A leucine in a loop, with a run of acidic residues just along the chain and a helix nearby, marks this site on an acyl-CoA thioester hydrolase from Arcobacteraceae. The binder was an antibody Fv. All structures and binding outcomes here were computed, and none was tested experimentally.

Target sequence: MQIRVYYEDTDAGGVVYHANYLKYCERARSEFFFQAGLTPVIDDAHFVIRKMDCDFLKSAFFADMLDVTSRIEIINRASFVMIQEIKRNGEVLFRTRATLVLAKDGKPKKIDSNIKDLLQSLFAKIEQ

Starting Fv: VH: QVQLVQSGAEVKKPGASVKVSCKASGYTFTNSKINWMRQAPGQGLEWMGWIDPRYGTTTYADKFQGRVTFTLDTSISTAYMELSRLRSDDTAVYYCARDGVPFGSLGKWGQGTLVTVSS VL: DVVMTQSPLSLPVTLGQPASISCRSSQSLEAVNDINLLHWYLQKPGQSPQLLIYLNKFRVSGVPDRFSGSGSGTDFTLKISRVEAEDVGVYYCMQSLQQPFTFGQGTKLEIK

Co-folded model of the target and the binder:
Amino acid sequence: MQIRVYYEDTDAGGVVYHANYLKYCERARSEFFFQAGLTPVIDDAHFVIRKMDCDFLKSAFFADMLDVTSRIEIINRASFVMIQEIKRNGEVLFRTRATLVLAKDGKPKKIDSNIKDLLQSLFAKIEQ
Amino acid sequence: QVQLVQSGAEVKKPGASVKVSCKASGYTFTNSKINWMRQAPGQGLEWMGWIDPRYGTTTYADKFQGRVTFTLDTSISTAYMELSRLRSDDTAVYYCARDGVPFGSLGKWGQGTLVTVSS
Amino acid sequence: DVVMTQSPLSLPVTLGQPASISCRSSQSLEAVNDINLLHWYLQKPGQSPQLLIYLNKFRVSGVPDRFSGSGSGTDFTLKISRVEAEDVGVYYCMQSLQQPFTFGQGTKLEIK
Repeated sequence: MQIRVYYEDTDAGGVVYHANYLKYCERARSEFFFQAGLTPVIDDAHFVIRKMDCDFLKSAFFADMLDVTSRIEIINRASFVMIQEIKRNGEVLFRTRATLVLAKDGKPKKIDSNIKDLLQSLFAKIEQ
Repeated sequence: QVQLVQSGAEVKKPGASVKVSCKASGYTFTNSKINWMRQAPGQGLEWMGWIDPRYGTTTYADKFQGRVTFTLDTSISTAYMELSRLRSDDTAVYYCARDGVPFGSLGKWGQGTLVTVSS
Repeated sequence: DVVMTQSPLSLPVTLGQPASISCRSSQSLEAVNDINLLHWYLQKPGQSPQLLIYLNKFRVSGVPDRFSGSGSGTDFTLKISRVEAEDVGVYYCMQSLQQPFTFGQGTKLEIK
């Protein structure tokens, strides 16, 4: 997924504030659903980040064109793990390992075989 | 448990209007659009449109534009379909259904409301 | 509008035998990565339609594994490996890729 850096994402010097990398990653995750004509909501459950391990490697700047890549590392019974990278011209600026759960009314929902297969289909072109 | 409970059968004369209710329970009403379909006796299913309870916005199939109105009462989690200037070929069972659950489908339907239009 | 065409419209089947229902769309229903916005419903006599299969290939919880969906793009098939008496009714395909949402004409499955 490609994202243009706008002034709203930067400080006065045109440098992207690091929290916005997390917003770019969220947009990229959601876009896989939108491109399929779906929303990232499953049986009144939605995806929630339980944990993120983030590496802030290099700055992004105003007007940069960023490429956000996403792949599933593992799908567990009640969570799944995604690796996402934000790149500029192939150079990794930011990397995260995010643990996501489906949550309904503040409680995790199990990832059954249909949800697992759907997630694998949605993200298949990144992970073989 | 998700339920959509519709109002009872109605008999109308040509030129009248009918208003069918669809009461939702078992989920947060504003999280899903309500779709309306109809099925004439012995025939297939026809989509009439939807209403988005979050914003009150509507989409009507072209065939029904100008005769159908979808409304809401969010305080009682209820959607309404009103069809005006009724004709005998509007005789059908009218259904409401919850949109997008699961995944882009119409997963839960009301029991249907028979509307009979006769002179 | 996306036109959905089912065949056959009438399907008499002997109990225990397989059944196959075709659904064709006037344009591709594939959104991404073999995700097709095509769904199968069964309307049993006197009942509301009930969802059997969503996104062409995912069975709703409680639907027997003798039901399966296949195909992609414009050509889809619902298969019942061994027809049972409870399978009687009218089967509809529906697309939700593009408004207006449209249904096939229906396939009436009967036990002969």

Numbering runs sequentially along each chain, without an antibody scheme. Binder residues are marked heavy or light, and the rest belong to the target.

In the starting model, heavy CDR3 touched that leucine, L38, and reached D43 and D44. Light CDR1 lay against A36 and S121, while light CDR2 followed the helix around L118. Each trial was compared with the baseline, the best design up to that point, and its mutations were carried forward only if it ranked higher.

Trial 1 made light F58E, replacing a ring that rested on N114, D117 and L118. The predicted outcome was a decline in binding. No reliable pose emerged, but glutamate probably sacrificed packing while bringing a negative charge close to D117.

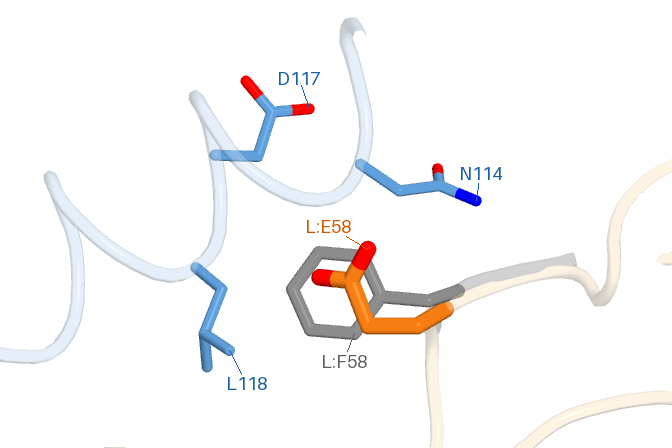
Light F58E overlaid on the earlier pose by N114, D117 and L118, with the old side chain gray, the new one orange and target residues blue. Only one of the repeated predictions is pictured each time, with dashes for its possible hydrogen bonds; the text goes by what most predictions agree on, which may be fewer bonds.

Trial 2 was heavy G104E + light I35L. The glycine had grazed L38, and the isoleucine had sat against A36, S121 and L122. Relative to the baseline, the pair weakened the modeled association. The pose was uncertain, and neither mutation could be singled out.

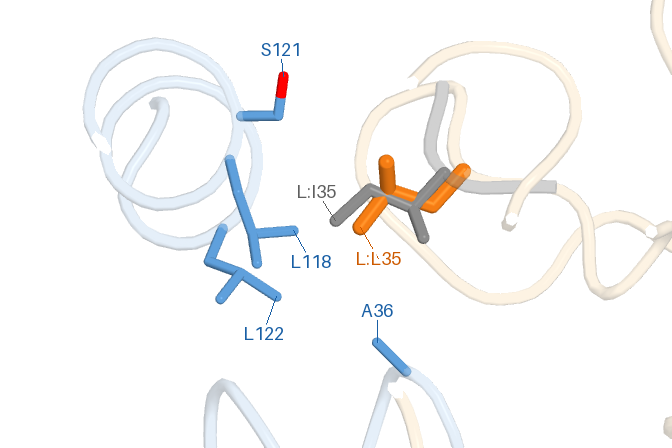
Light I35L with A36, L118, S121 and L122.

In trial 3, light K57N shortened a side chain that hydrogen-bonded to S121. Against the baseline, the variant ranked lower for predicted binding. Asparagine may have lacked the reach, though there was no dependable structure to check.

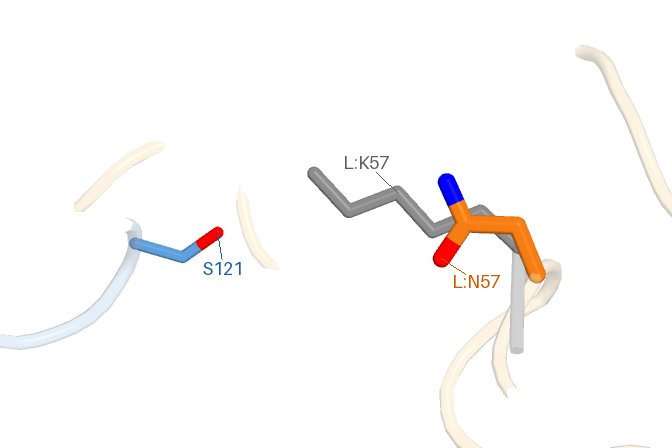
Light K57N beside S121.

Trial 4, heavy F103S, removed a CDR3 ring nestled against L38, I42 and L118. The variant was expected to bind more weakly than the baseline. It could not be placed with confidence, but a small polar serine would plausibly leave that greasy patch uncovered.

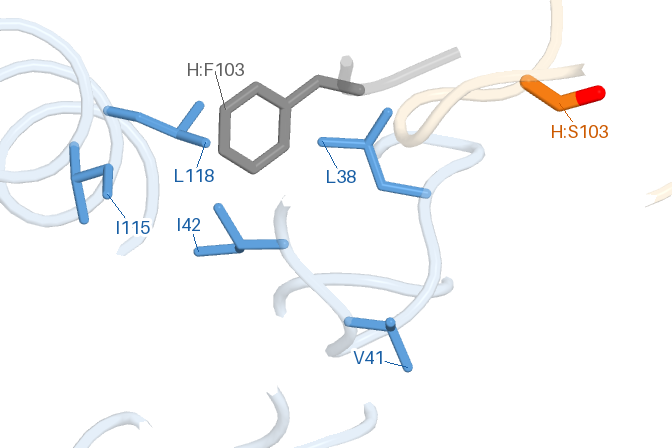
Heavy F103S overlaid on the earlier pose near L38, I42 and L118.

Trial 5 combined heavy V101I + light D34G. The valine had touched D43, while the CDR1 aspartate had no consistent partner. Predicted binding declined. With the pose unresolved, the contacts offered no explanation.

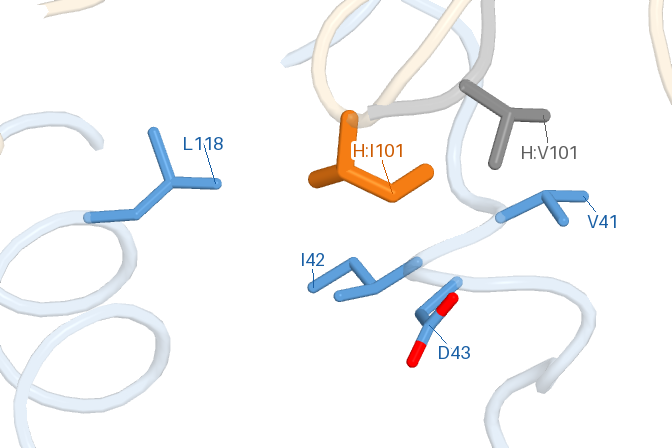
Heavy V101I with V41, I42, D43 and L118.

Trial 6, heavy R98S + V101A, changed the arginine salt-bridged to D44 and the valine against D43. Together they weakened the computed association. No clear pose resulted. Losing the charge pair was a likely cost, although the smaller alanine could also have contributed.

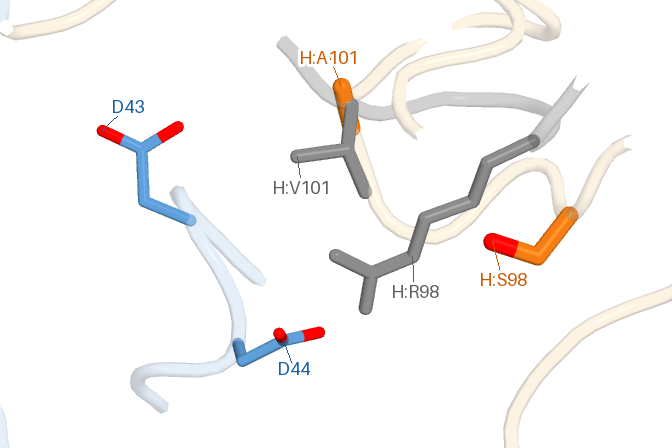
Heavy R98S + V101A by D43 and D44.

Trial 7 tried heavy F103S + light F58Y, altering both the ring on L38, I42 and L118 and the ring on N114, D117 and L118. This variant ranked higher for predicted binding and became the baseline. The tyrosine kept the helix packing and added hydrogen bonds to D117 and the L118 backbone, while the serine only brushed L38 and T39. Heavy P102 settled on L38 and light K57 formed a salt bridge with D117, though light CDR1 lost some contacts. Since the serine alone had ranked lower, the gain pointed to the tyrosine, probably through its hydroxyl.

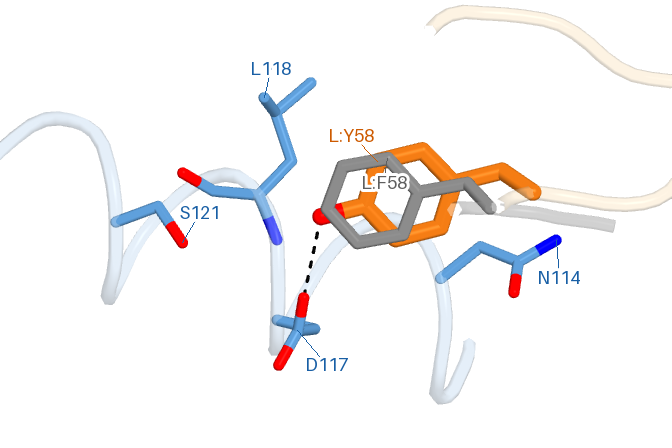
Light F58Y with N114, D117, L118 and S121.

Trial 8 was heavy T28N + light L55M. The CDR1 threonine had skimmed D105, and the CDR2 leucine had leaned on L118. Modeled binding was weaker than in the baseline. Methionine reached both L38 and L118, but asparagine found no stable partner, and heavy V101 traded packing on D43 for L38. The added hydrophobic contact apparently did not cover the losses.

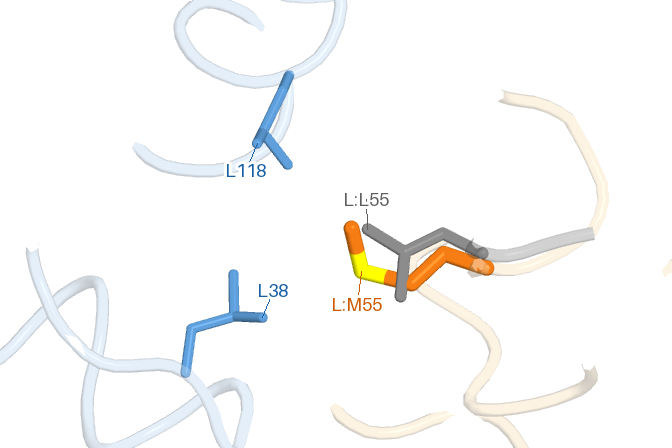
Light L55M with L38 and L118.

Trial 9, heavy S32F + R98K, replaced two partners of D44: a hydrogen-bonding CDR1 serine and the salt-bridging arginine. The result was a steep decline in predicted binding, with no trustworthy pose. Phenylalanine cannot supply serine's hydroxyl, and lysine keeps the charge without arginine's geometry, so either could have been responsible.

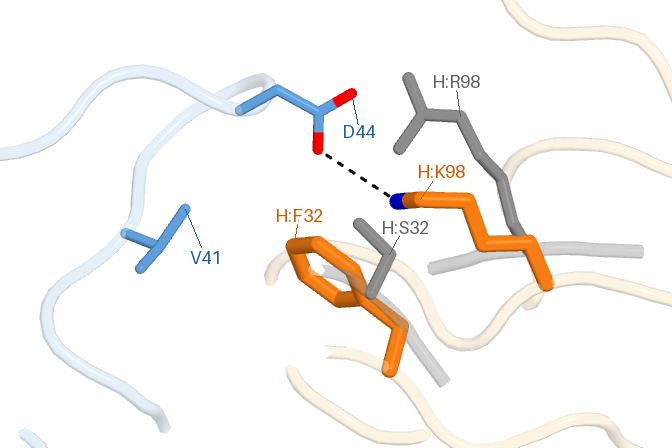
Heavy S32F + R98K near V41 and D44.

In trial 10, heavy Y27R replaced a CDR1 tyrosine in glancing contact with D44. It strengthened the modeled association and was kept. The arginine formed a salt bridge with D105, heavy N31 met V41, and the backbones of heavy N31 and heavy S32 hydrogen-bonded to D44. A positive charge seemed to suit these acidic loops in this setting.

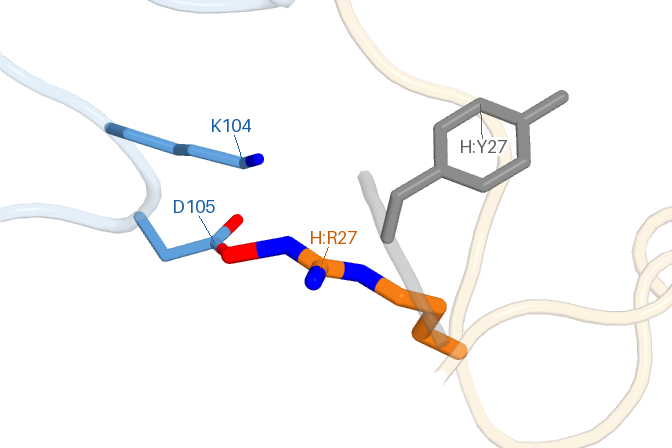
Heavy Y27R near K104 and D105, with the old binder overlaid on the new pose.

Trial 11 paired heavy T30L + light L37W, each in its chain's CDR1. The threonine had hydrogen-bonded to D44, and the leucine had covered target G37 and L38. The variant ranked far below the baseline for predicted binding. Its pose was unsettled, leaving a lost hydrogen bond and an oversized ring as possible causes.

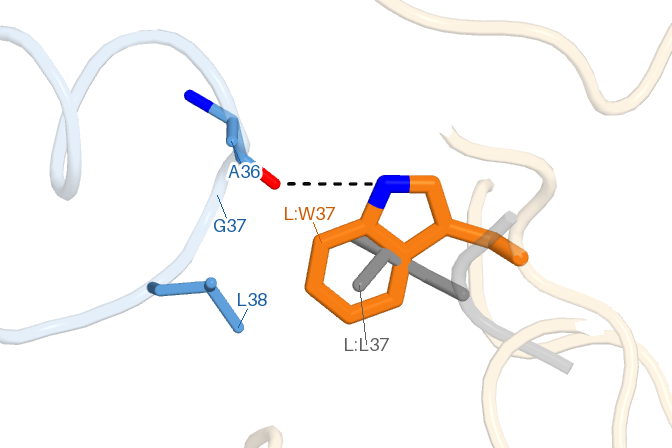
Light L37W by target A36, G37 and L38.

Trial 12 changed only that leucine over G37 and L38, with light L37S. Binding was predicted to be much weaker than in the baseline. Serine scarcely reached A36. Heavy V101 gained packing on I42 but lost its backbone hydrogen bond to D43, light Y58 lost its bond to L118, and heavy N31 left V41. The leucine may therefore have helped seat the whole interface.

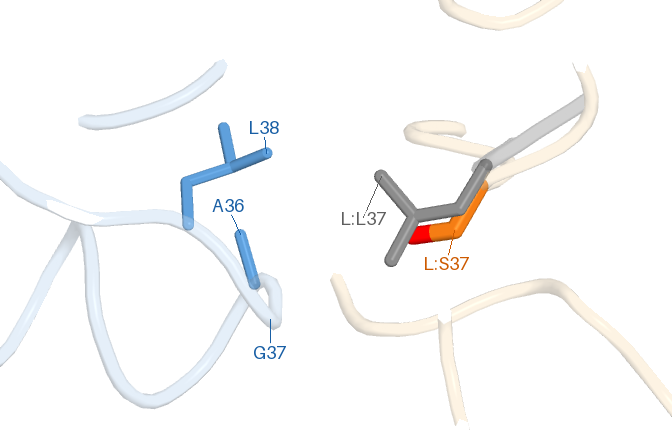
Light L37S by target A36, G37 and L38.

Trial 13, light L37E + R59K, altered the same leucine and a CDR2 arginine whose backbone bonded to N114. Computed binding fell sharply, and no convincing pose was found. A backbone bond can survive a side-chain swap, so a charge against the nonpolar loop was the likelier problem, although it was not tested alone.

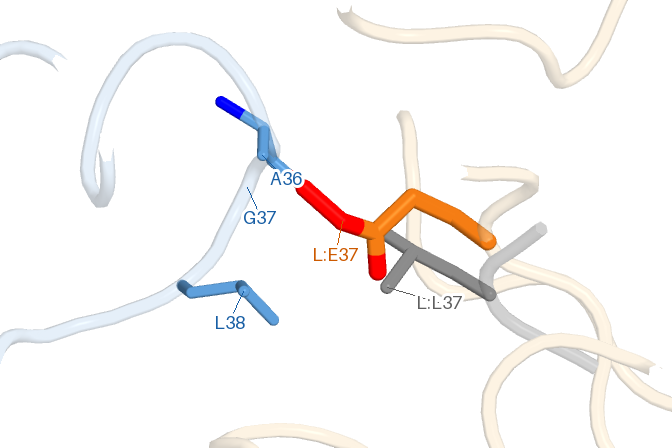
Light L37E by target A36, G37 and L38.

Trial 14, light Y58H, replaced the tyrosine that lay along N114, D117 and L118 and hydrogen-bonded to the latter two. It greatly weakened the predicted association. The geometry was uncertain, but the shorter histidine probably could not match tyrosine's packing and reach.

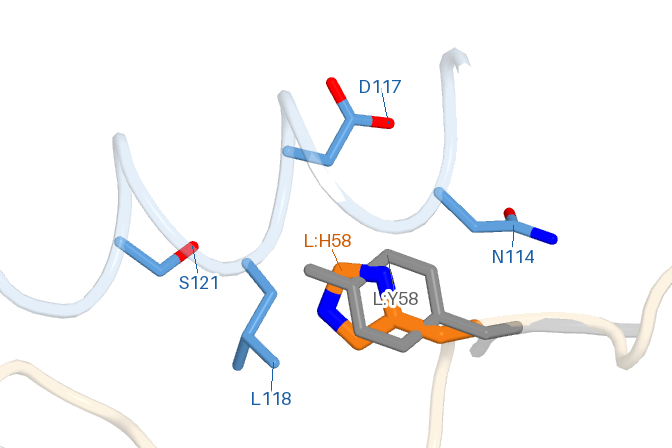
Light Y58H with N114, D117, L118 and S121.

Trial 15 made heavy P102V + S103I in CDR3, where proline had rested on L38 and serine had just reached L38 and T39. The variant ranked higher for modeled binding and became the baseline. Valine held the L38 contact, isoleucine packed against L38 and T39, and light L55 also met L38. Fuller hydrophobic cover was the likely benefit, with the credit belonging to the pair.

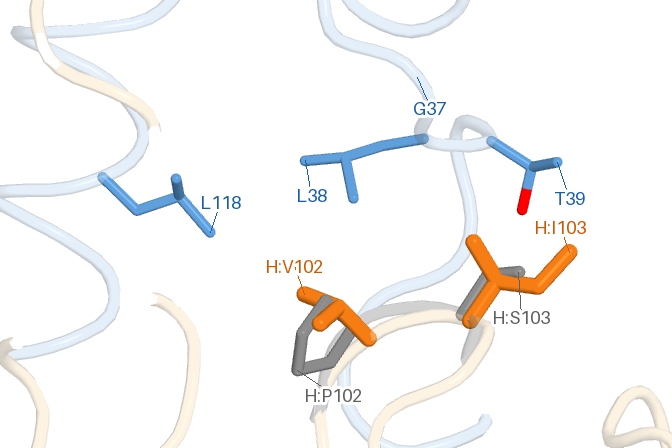
Heavy P102V + S103I with G37, L38, T39 and L118.

Trial 16, heavy R27Y, reverted the arginine that paired with D105 but also sat near the positive K104. Predicted binding was stronger than in the baseline, and the mutation was kept. Tyrosine again only grazed D44. Heavy T28 and heavy N31 now hydrogen-bonded to D105, the latter also packing against D44, while heavy S32 lost a bond to D44 and light L37 slipped off L38. Relief of charge repulsion may have helped, but the opposite swap had won in trial 10. The preference perhaps depended on the changed CDR3, and the contacts did not settle why.

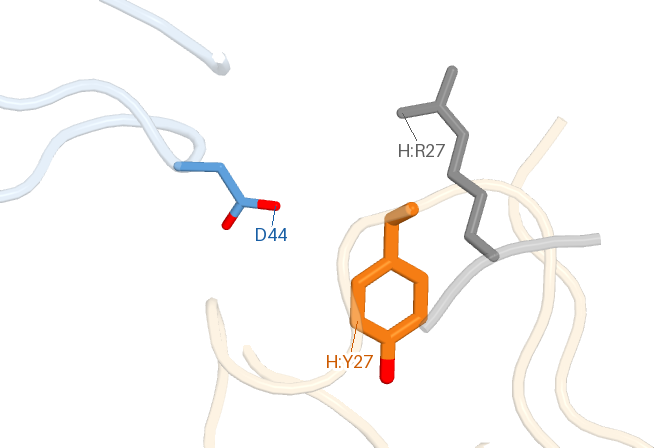
Heavy R27Y near D44, with the old binder overlaid on the new pose.

That variant was the best overall, with a confidently modeled interface and predicted binding far better than the start. Its net mutations were heavy P102V + heavy F103I + light F58Y.

Final Fv: VH: QVQLVQSGAEVKKPGASVKVSCKASGYTFTNSKINWMRQAPGQGLEWMGWIDPRYGTTTYADKFQGRVTFTLDTSISTAYMELSRLRSDDTAVYYCARDGVVIGSLGKWGQGTLVTVSS VL: DVVMTQSPLSLPVTLGQPASISCRSSQSLEAVNDINLLHWYLQKPGQSPQLLIYLNKYRVSGVPDRFSGSGSGTDFTLKISRVEAEDVGVYYCMQSLQQPFTFGQGTKLEIK

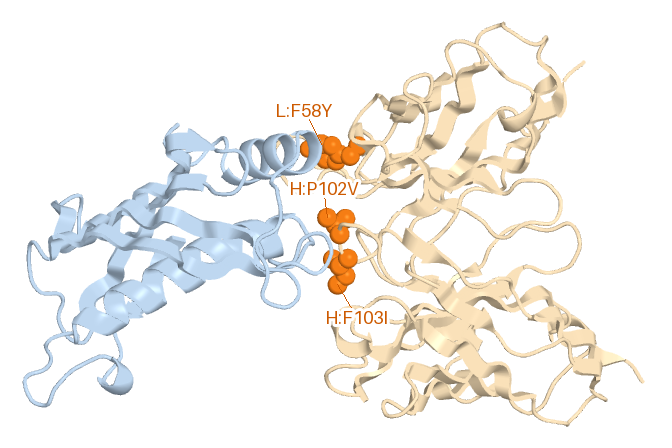
The final complex, with the target pale blue, the binder pale orange and side chains that differ from the start as orange spheres.

For this target, the predictions favor hydrophobic cover over the L38 loop, supplied by valine and isoleucine at heavy 102 and 103 and leucines at light 37 and 55. Along the helix they favor tyrosine at light 58, which both packs and hydrogen-bonds, beside a lysine at light 57 that can reach D117. At the acidic loops, the preferred design pairs heavy R98 with D44, rests heavy V101 on D43, and offers D105 small polar side chains at heavy 28 and 31. Heavy 27 can favor tyrosine or arginine, apparently depending on context.

The clearest things to avoid are glutamate or histidine at light 58, asparagine at light 57 and serine at light 37. On the less direct evidence of paired mutations, the predictions also disfavor bulk or negative charge at light 37 and replacing the partners of D44.